# Mutating a minibinder against a CBS domain-containing protein

A tryptophan stands out on one helix of the target, a CBS domain-containing protein, amid smaller nonpolar side chains and near a second helix bearing lysine and histidine. Facing this site is a helical minibinder of 66 residues.

Target sequence: MYGNPPLVGDVMTRKVVALTPDAAFKDIVRAMRQWKVSALPVLEDGNKVVGIVSEADLLLKEQFRGGDPLRSLPRARSADEAPVPQPDRLSDLAKIGAVTAEELMTTPAVTVPENTPVAQAARIMAHARIKRLPVVGDNRTLLGIVSRSDLLRVFERNDEDIAQEIRHKVVAHLFPAPLEPIRVQVRDGVVHLTGRVRNTALVPVAAWLAYGVWGVVDVDCALTGPPRHQELDPGFAEEPTTRSGGAKNTV

Starting binder sequence: SLLNDEEARAAFEEQKARNVENIKEAADDLDLSEEKKREGVKGAIRILERQFEENKEYFRKEYSAQ

Structure prediction before any mutation:
Amino acid sequence: MYGNPPLVGDVMTRKVVALTPDAAFKDIVRAMRQWKVSALPVLEDGNKVVGIVSEADLLLKEQFRGGDPLRSLPRARSADEAPVPQPDRLSDLAKIGAVTAEELMTTPAVTVPENTPVAQAARIMAHARIKRLPVVGDNRTLLGIVSRSDLLRVFERNDEDIAQEIRHKVVAHLFPAPLEPIRVQVRDGVVHLTGRVRNTALVPVAAWLAYGVWGVVDVDCALTGPPRHQELDPGFAEEPTTRSGGAKNTV
Amino acid sequence: SLLNDEEARAAFEEQKARNVENIKEAADDLDLSEEKKREGVKGAIRILERQFEENKEYFRKEYSAQ
Repeated sequence: MYGNPPLVGDVMTRKVVALTPDAAFKDIVRAMRQWKVSALPVLEDGNKVVGIVSEADLLLKEQFRGGDPLRSLPRARSADEAPVPQPDRLSDLAKIGAVTAEELMTTPAVTVPENTPVAQAARIMAHARIKRLPVVGDNRTLLGIVSRSDLLRVFERNDEDIAQEIRHKVVAHLFPAPLEPIRVQVRDGVVHLTGRVRNTALVPVAAWLAYGVWGVVDVDCALTGPPRHQELDPGFAEEPTTRSGGAKNTV
Repeated sequence: SLLNDEEARAAFEEQKARNVENIKEAADDLDLSEEKKREGVKGAIRILERQFEENKEYFRKEYSAQ
């Protein structure tokens, strides 16, 4: 019942800003700036990933408009040379300046299914030199997106940040009124849970959820439940034998 | 006095429903996929049911104290 390794589907952003194929250059730039993203997927029919537009795609187009390939063109200003029309190359780019997402996009988009391990997705992004990776289902339907920084942050997380996320997102939900305070300690990504809970059936669930937290390597769950014997605190005189009773293997 | 078996089952079902809701909230807070959320809830229910059935006397006492 314990949790699975982190999968892309477990960590991806499901609310994705995306482009239609006819999105204009200026609108793409505005969207990247507004949403602070380095790439946007291009969707056909509202849900099918057909490409991705990256900052690199935009910068290459801008450098081309700056005339790098055109700097060697002779000018028609010499008296002995035939005129060479120069403004039409800039006019063609400016006239077509509403270069669309489908014209700018990289195709095919590098994508992964949601059951891809996070470590594998990070390697794919590094190899392809991309910062954002669309997550797709059947027929390339967009399910979400992961950024390289989000994936890499899994492996760079501070142990106390992991512990705080587990306290807030797991322990607070499952054990709001524990019998003894629940302690979450994390060392090198290994989570240690101690304390006493009312419902021991939730202990393996807590461990499974903790495995879902970015940066967790392993979970050592030592949560306990209510005592089975009626043992009193030291201020009461009652049955003095407790653990010795547990040694009654021979009775 | 202690609950009978039918009363204990009813209390268990109410507690199970609350536990399932808490698990769903934790899963949502962690942004788990709908598939992982369903998997976790299904597994949790199996554990809760087994624990109740294996420990009926304990739970009859526990629910009677509530």

Every verdict on binding here comes from a computed assessment of a modelled structure, and nothing is measured. Each mutant is made from the incumbent, the best binder so far, and compared with it.

## 1. What does Ala44Val + Leu48Met + Tyr58Ala do?

In the binder's second helix, Ala44 grazes target Val205 and Leu48 rests against target Ala201; in the third, Tyr58 just reaches target Pro226. The predicted effect is strongly negative. No reliable bound arrangement emerges. Valine may crowd a close approach to the target, but the mutations cannot be judged separately.

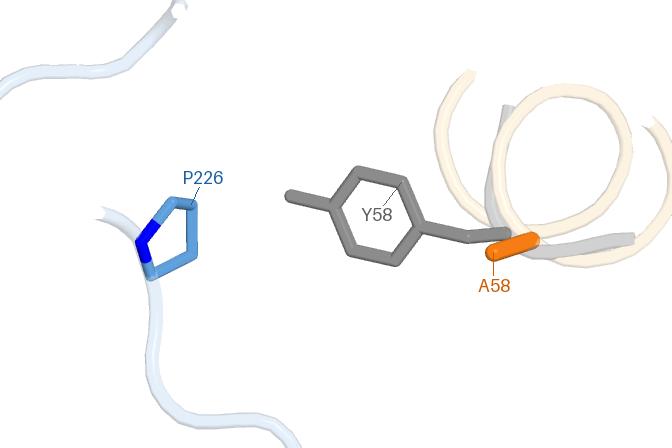
Tyr58Ala is overlaid on the incumbent's pose near target Pro226, with the old side chain gray, the new one orange and target residues blue. Each close-up shows one of several predicted models, with close polar atoms joined by dashes; the description keeps to bonds found in a majority of the models.

## 2. How does Ile23Val + Asp31Gly + Lys36Asp fare?

Ile23, in the binder's first helix, leans on target Val205, while loop residue Asp31 has no stable partner. Lys36, in the second helix, touches target Trp208 and forms a salt bridge with target Asp10. This mutant comes out far behind in the prediction, and its placement is uncertain. The charge reversal could repel Asp10, and the shorter valine could loosen nonpolar packing.

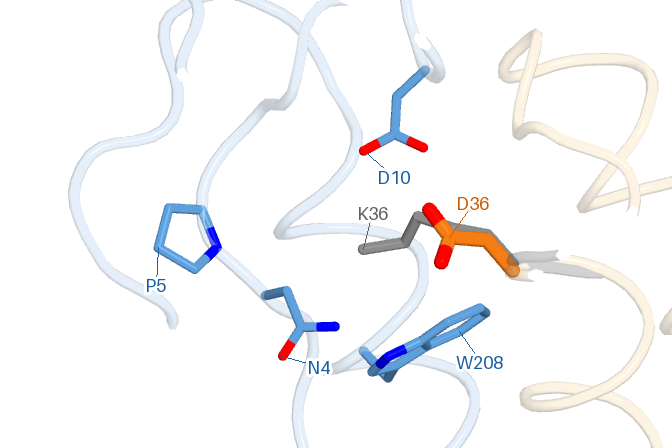
Lys36Asp is overlaid on the incumbent's pose beside target Asn4, Pro5, Asp10 and Trp208.

## 3. What happens with Ala44Asn alone?

The methyl group of binder Ala44 lightly brushes target Val205. Replacing it is predicted to impair binding severely, leaving no dependable model of the complex. Both this mutant and the earlier one with valine here are consistent with a space too tight for larger side chains.

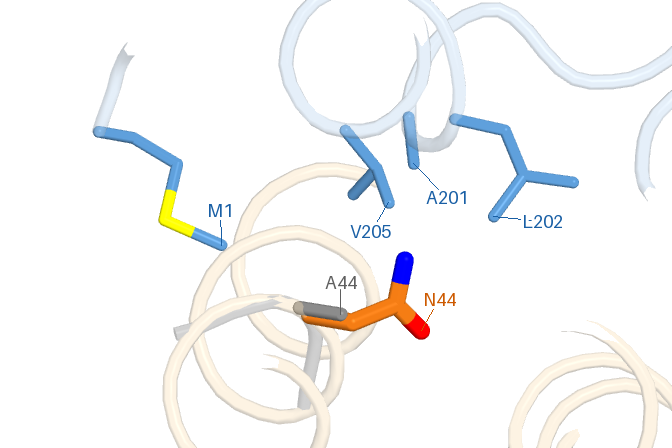
Ala44Asn is superimposed on the incumbent's pose among target Met1, Ala201, Leu202 and Val205.

## 4. What comes of Gly40Ser + Ile47Trp?

Both positions lie in the binder's second helix, where Gly40 skims target Met1 and Trp208, and Ile47 sits against target Ala201 and Pro204. The pair is predicted to be highly deleterious. The binder cannot be placed with confidence, perhaps because added bulk at either position holds the helix away from the target.

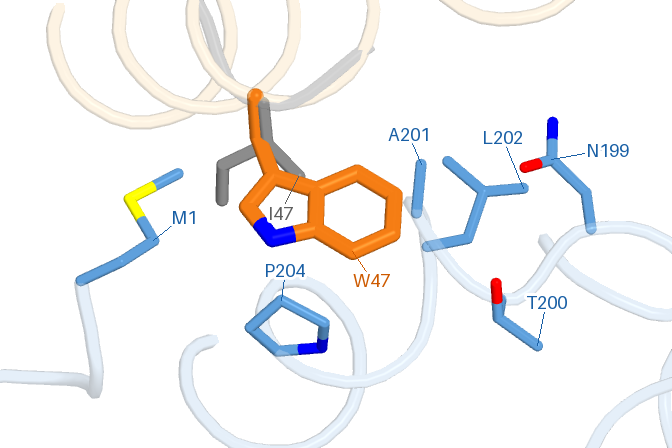
Ile47Trp is overlaid on the incumbent's pose near target Thr200, Ala201, Leu202 and Pro204.

## 5. Where does Asp29Gln + Leu32Asn + Asn55His rank?

Asp29, in the binder's first helix, touches target Lys169 and hydrogen-bonds to target His173. In the binder's loops, Leu32 lies against target Trp208 and Asn55 makes no lasting contact. The mutant falls far behind in the prediction, with no trustworthy pose. Plausible costs are the lost negative charge beside the lysine and a polar amide replacing leucine beside the tryptophan.

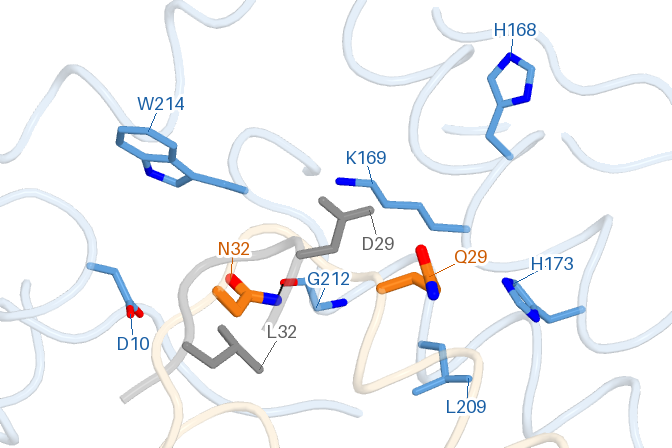
Leu32Asn and Asp29Gln appear with target residues including Asp10, Lys169, His173 and Leu209.

## 6. What is the effect of Phe59Tyr?

Phe59, in the binder's third helix, has no consistent contact with the target. Adding a hydroxyl is predicted to improve binding, and this mutant becomes the incumbent.

Tyr59 lies against target His229 and hydrogen-bonds to its backbone. The binder also shifts: its Leu3 meets target Pro234, its Phe52 meets target Leu232, and its Gln51 hydrogen-bonds to target Glu231. The hydroxyl probably helps by giving the ring a polar attachment to this stretch of the target.

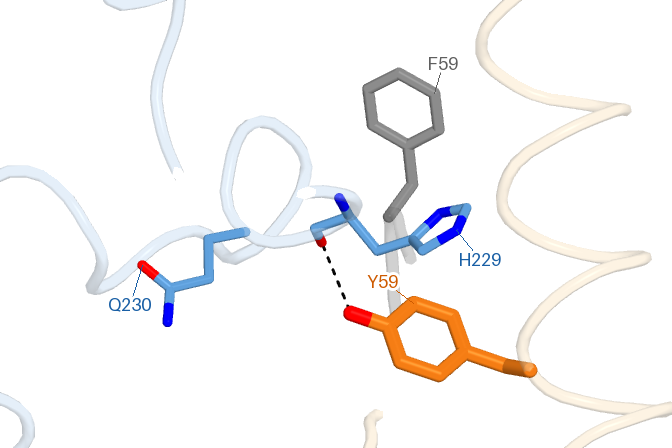
Phe59Tyr is shown near target His229 and Gln230, with the previous binder overlaid on the new pose.

## 7. How does Asp29Trp + Ile47Met + Glu54Gly compare?

Binder Asp29 hydrogen-bonds to target His173 and, through its own backbone, to target Lys169. In the second helix, Ile47 contacts target Ala201 and Pro204, and Glu54 grazes target His229. The combination is predicted to be very harmful, and no credible pose results. Tryptophan cannot reproduce the carboxylate's interactions and glycine tends to destabilize helices, so several causes are possible.

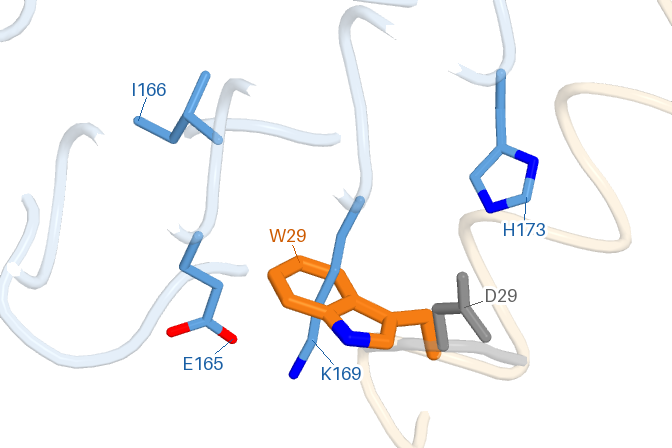
Asp29Trp is superimposed on the incumbent's pose beside target Glu165, Ile166, Lys169 and His173.

## 8. What follows from Leu30Ala + Gln51Asp?

Leu30, in the binder's first helix, nestles against target Lys169 and Leu209. Gln51, in the second, touches target Ala201 and hydrogen-bonds to target Thr200 and Glu231. The predicted effect is negative and large.

Ala30 falls out of contact, and Asp51 retains only Ala201. As the pose moves, binder Leu3, Leu48 and Phe52 lose their packing against target Pro234, Ala201 and Leu232, respectively. Alanine is probably too short to fill leucine's place, though this pair does not isolate it.

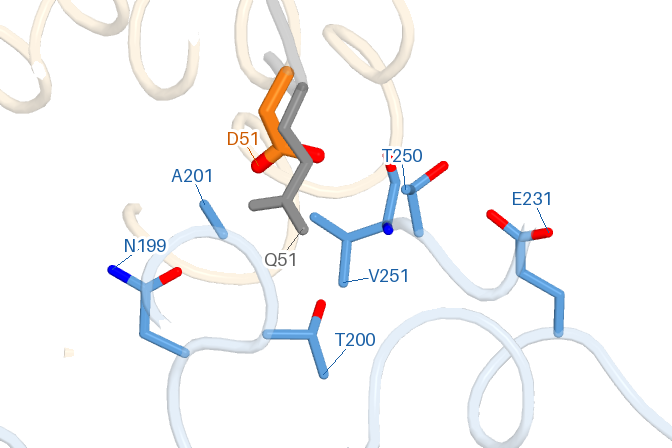
Gln51Asp appears with target residues including Asn199, Thr200, Ala201 and Glu231.

## 9. What does Gln15Glu + Glu25Ala change?

Along the binder's first helix, Gln15 brushes target Glu231 and Leu232, and Glu25 rests on target His173. The pair is predicted to be beneficial and is carried forward.

Ala25 still touches His173, while Glu15 just reaches target Asn199. The binder repositions, giving up the contacts with target Glu231, Leu232 and Pro234 that arrived with mutant 6. The contacts do not explain the gain.

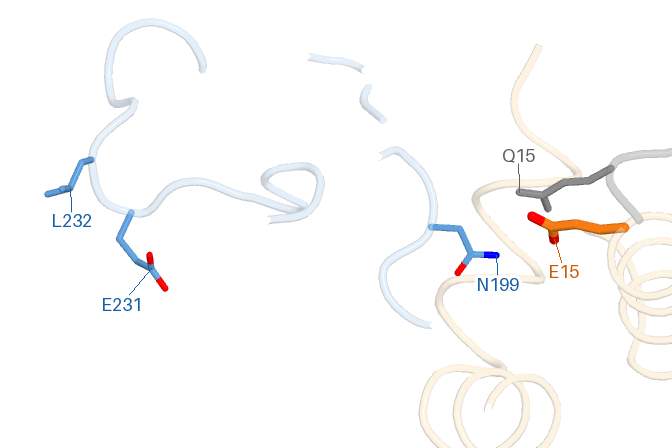
Gln15Glu is shown with target Asn199, Glu231 and Leu232.

## 10. How does Leu30Met + Ile47Ser + Gln51Asp turn out?

Binder Leu30 now contacts target Glu165, Lys169 and Leu209. Ile47 sits on target Ala201 and Pro204, while Gln51 touches Ala201 and hydrogen-bonds to target Thr200. The mutant comes out ahead in the prediction and takes over as incumbent.

In a shifted pose, Met30 lies against target Lys169, Leu209 and Gly212, and its backbone hydrogen-bonds to target Asn4. Ser47 hydrogen-bonds to the backbone of Ala201. Asp51 stays against Ala201 and forms a salt bridge with target Arg228, and binder Leu48 reaches target Leu202.

No mutation earns sole credit. Gln51Asp also occurs in mutant 8, so its companions evidently matter: methionine may preserve packing that alanine loses, and serine may let the helix settle where aspartate can reach the arginine.

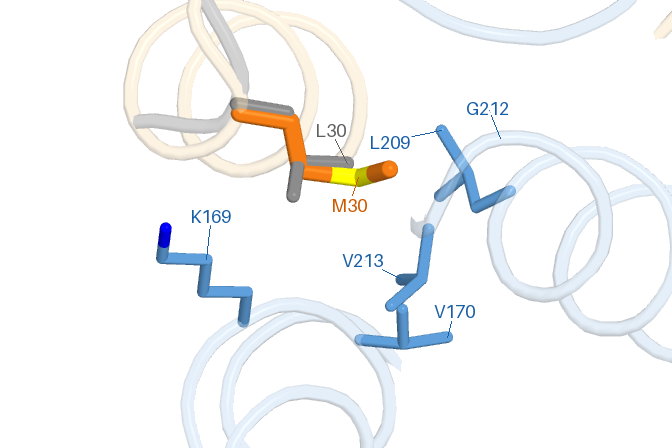
Leu30Met is shown among target Lys169, Val170, Leu209, Gly212 and Val213, with the previous binder overlaid on the new pose.

## 11. What about Ala25His + Asp31Asn + Leu32Arg?

Binder Ala25 now only skims target His173. In the following loop, the backbone of Asp31 hydrogen-bonds to target Asn4, and Leu32 touches target Asn4 and Trp208. These mutations are predicted to impair binding greatly.

His25 stays marginal, Asn31 meets target Gly212 and Trp214, and Arg32 only grazes Trp208 and its surroundings. The binder moves, bringing its Asn22 to His173, but its Ala26 trades His173 for target Leu209 and its Asp29 leaves target Lys169. As in mutant 5, a polar replacement for Leu32 is a likely contributor.

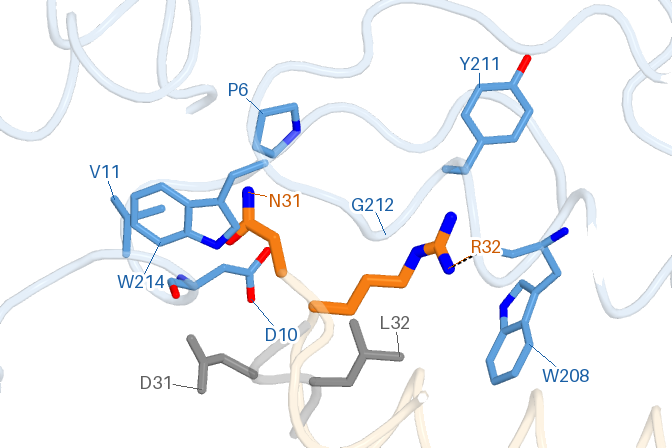
Leu32Arg and Asp31Asn appear near target Asp10, Trp208, Tyr211, Gly212 and Trp214, with the incumbent overlaid on the mutant's pose.

## 12. How does Ile45Val fare?

Ile45, in the binder's second helix, has no regular partner on the target. The mutation is predicted to be neutral, so the incumbent stays. Val45 is likewise out of contact, which probably explains why trimming it matters little.

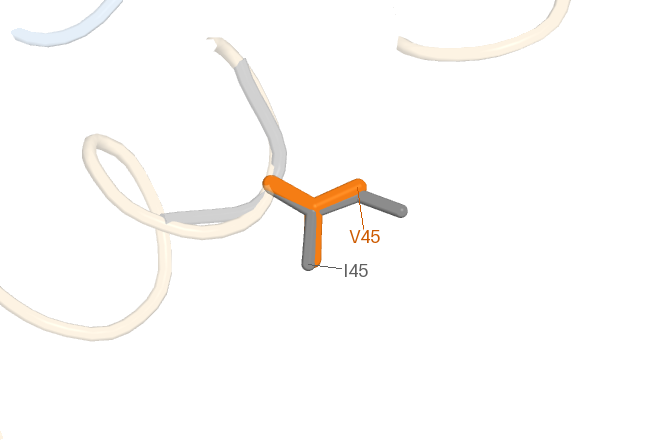
Ile45Val is shown with the incumbent overlaid on the mutant's pose and no target residue near enough to draw.

## 13. What results from Ile23Phe + Ala26Ser + Asp31Asn?

In the binder's first helix, Ile23 contacts target Val205 and Ala26 contacts target His173; the backbone of Asp31 bonds to target Asn4. The set is predicted to be harmless but brings no clear gain and is not kept.

Phe23 spreads across target Val205, Trp208 and Leu209. Ser26 keeps His173 and hydrogen-bonds to the backbone of target Lys169. However, Asn31 disengages and binder Asp29 loses its backbone bond to Lys169, so gains and losses may cancel. Tolerance of Asp31Asn here suggests that it does not alone account for mutant 11.

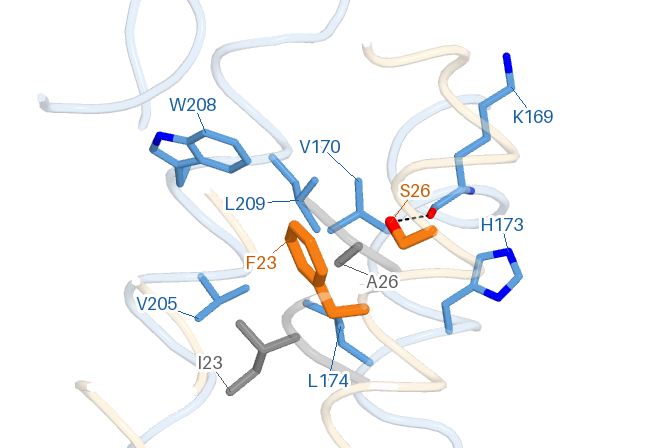
Ile23Phe and Ala26Ser appear with target residues including Lys169, His173, Val205, Trp208 and Leu209.

## 14. What does Asn55Phe do?

Asn55, in a binder loop, now rests against target Arg228. The predicted effect is sharply negative. Phe55 finds no stable partner, the pose changes, and binder Leu48 parts from target Leu202. A compact polar amide probably suits the arginine's surroundings better than a bulky ring.

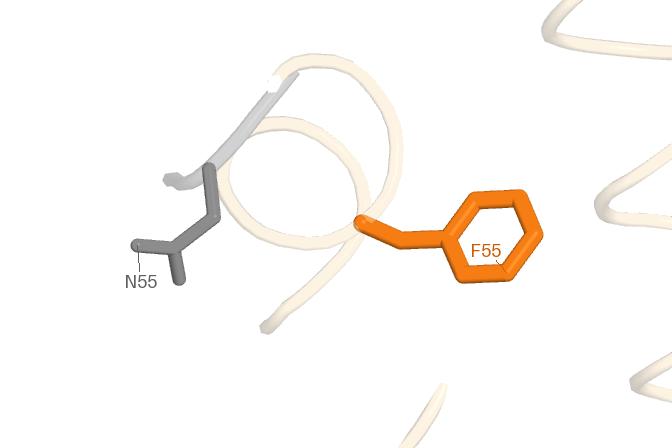
Asn55Phe is shown with the incumbent superimposed on the mutant's pose and no target residue within drawing range.

## 15. Where does Glu54Ser land?

Glu54, late in the binder's second helix, has no persistent target contact in the incumbent. The mutant comes out about level in the prediction and is not adopted. Although the pose moves, Ser54 also stays clear of the target, suggesting that this side chain contributes little to the interface.

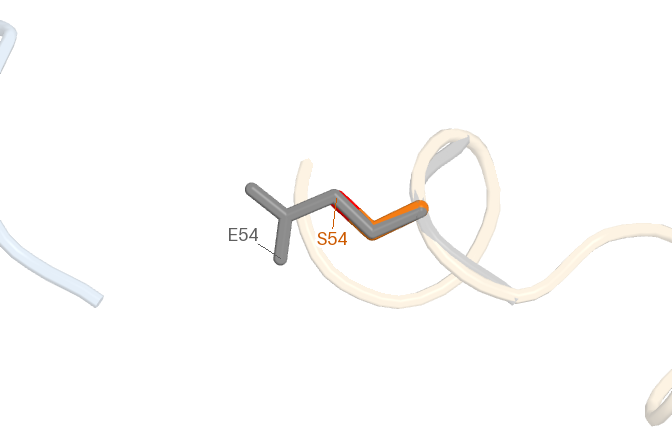
Glu54Ser is shown with the incumbent overlaid on the mutant's pose and no target residue close enough to include.

## Which design ranks highest?

Mutant 10 is the overall best, far ahead of the start in predicted binding and with a confidently modelled interface. It carries Gln15Glu + Glu25Ala + Leu30Met + Ile47Ser + Gln51Asp + Phe59Tyr.

Final binder sequence: SLLNDEEARAAFEEEKARNVENIKAAADDMDLSEEKKREGVKGAIRSLERDFEENKEYYRKEYSAQ

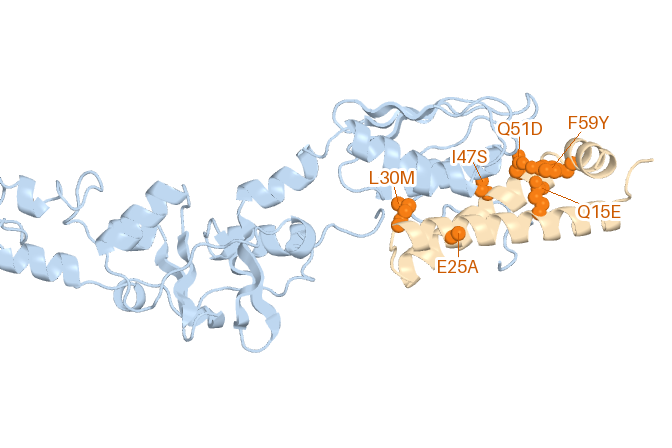
The final complex is shown with the target pale blue, the binder pale orange and side chains that differ from the start as orange spheres.

## What does this target want from a binder?

The predictions favor nonpolar coverage of the target's tryptophan-bearing helix: binder Ile23 on Val205, Met30 on Leu209, Leu32 on Trp208 and Leu48 on Leu202. Polar contacts surround this core. Binder Asp29 engages target Lys169 and His173, Lys36 bonds to the backbone of target Gly3, and the small Ser47 bonds to that of target Ala201. Binder Asp51 pairs with target Arg228, flanked by binder Asn55 and Tyr58. Tyrosine is favored over phenylalanine at binder position 59, although its contact with target His229 does not persist in the final model.

The clearest things to avoid, by prediction, are asparagine in place of the binder's small Ala44 and phenylalanine in place of its Asn55. With less certainty, because the mutations come in groups, the predictions also disfavor removing the charge at binder position 29, cutting 30 back to alanine, making 32 polar, reversing the charge at 36 and adding bulk at 40 or 47.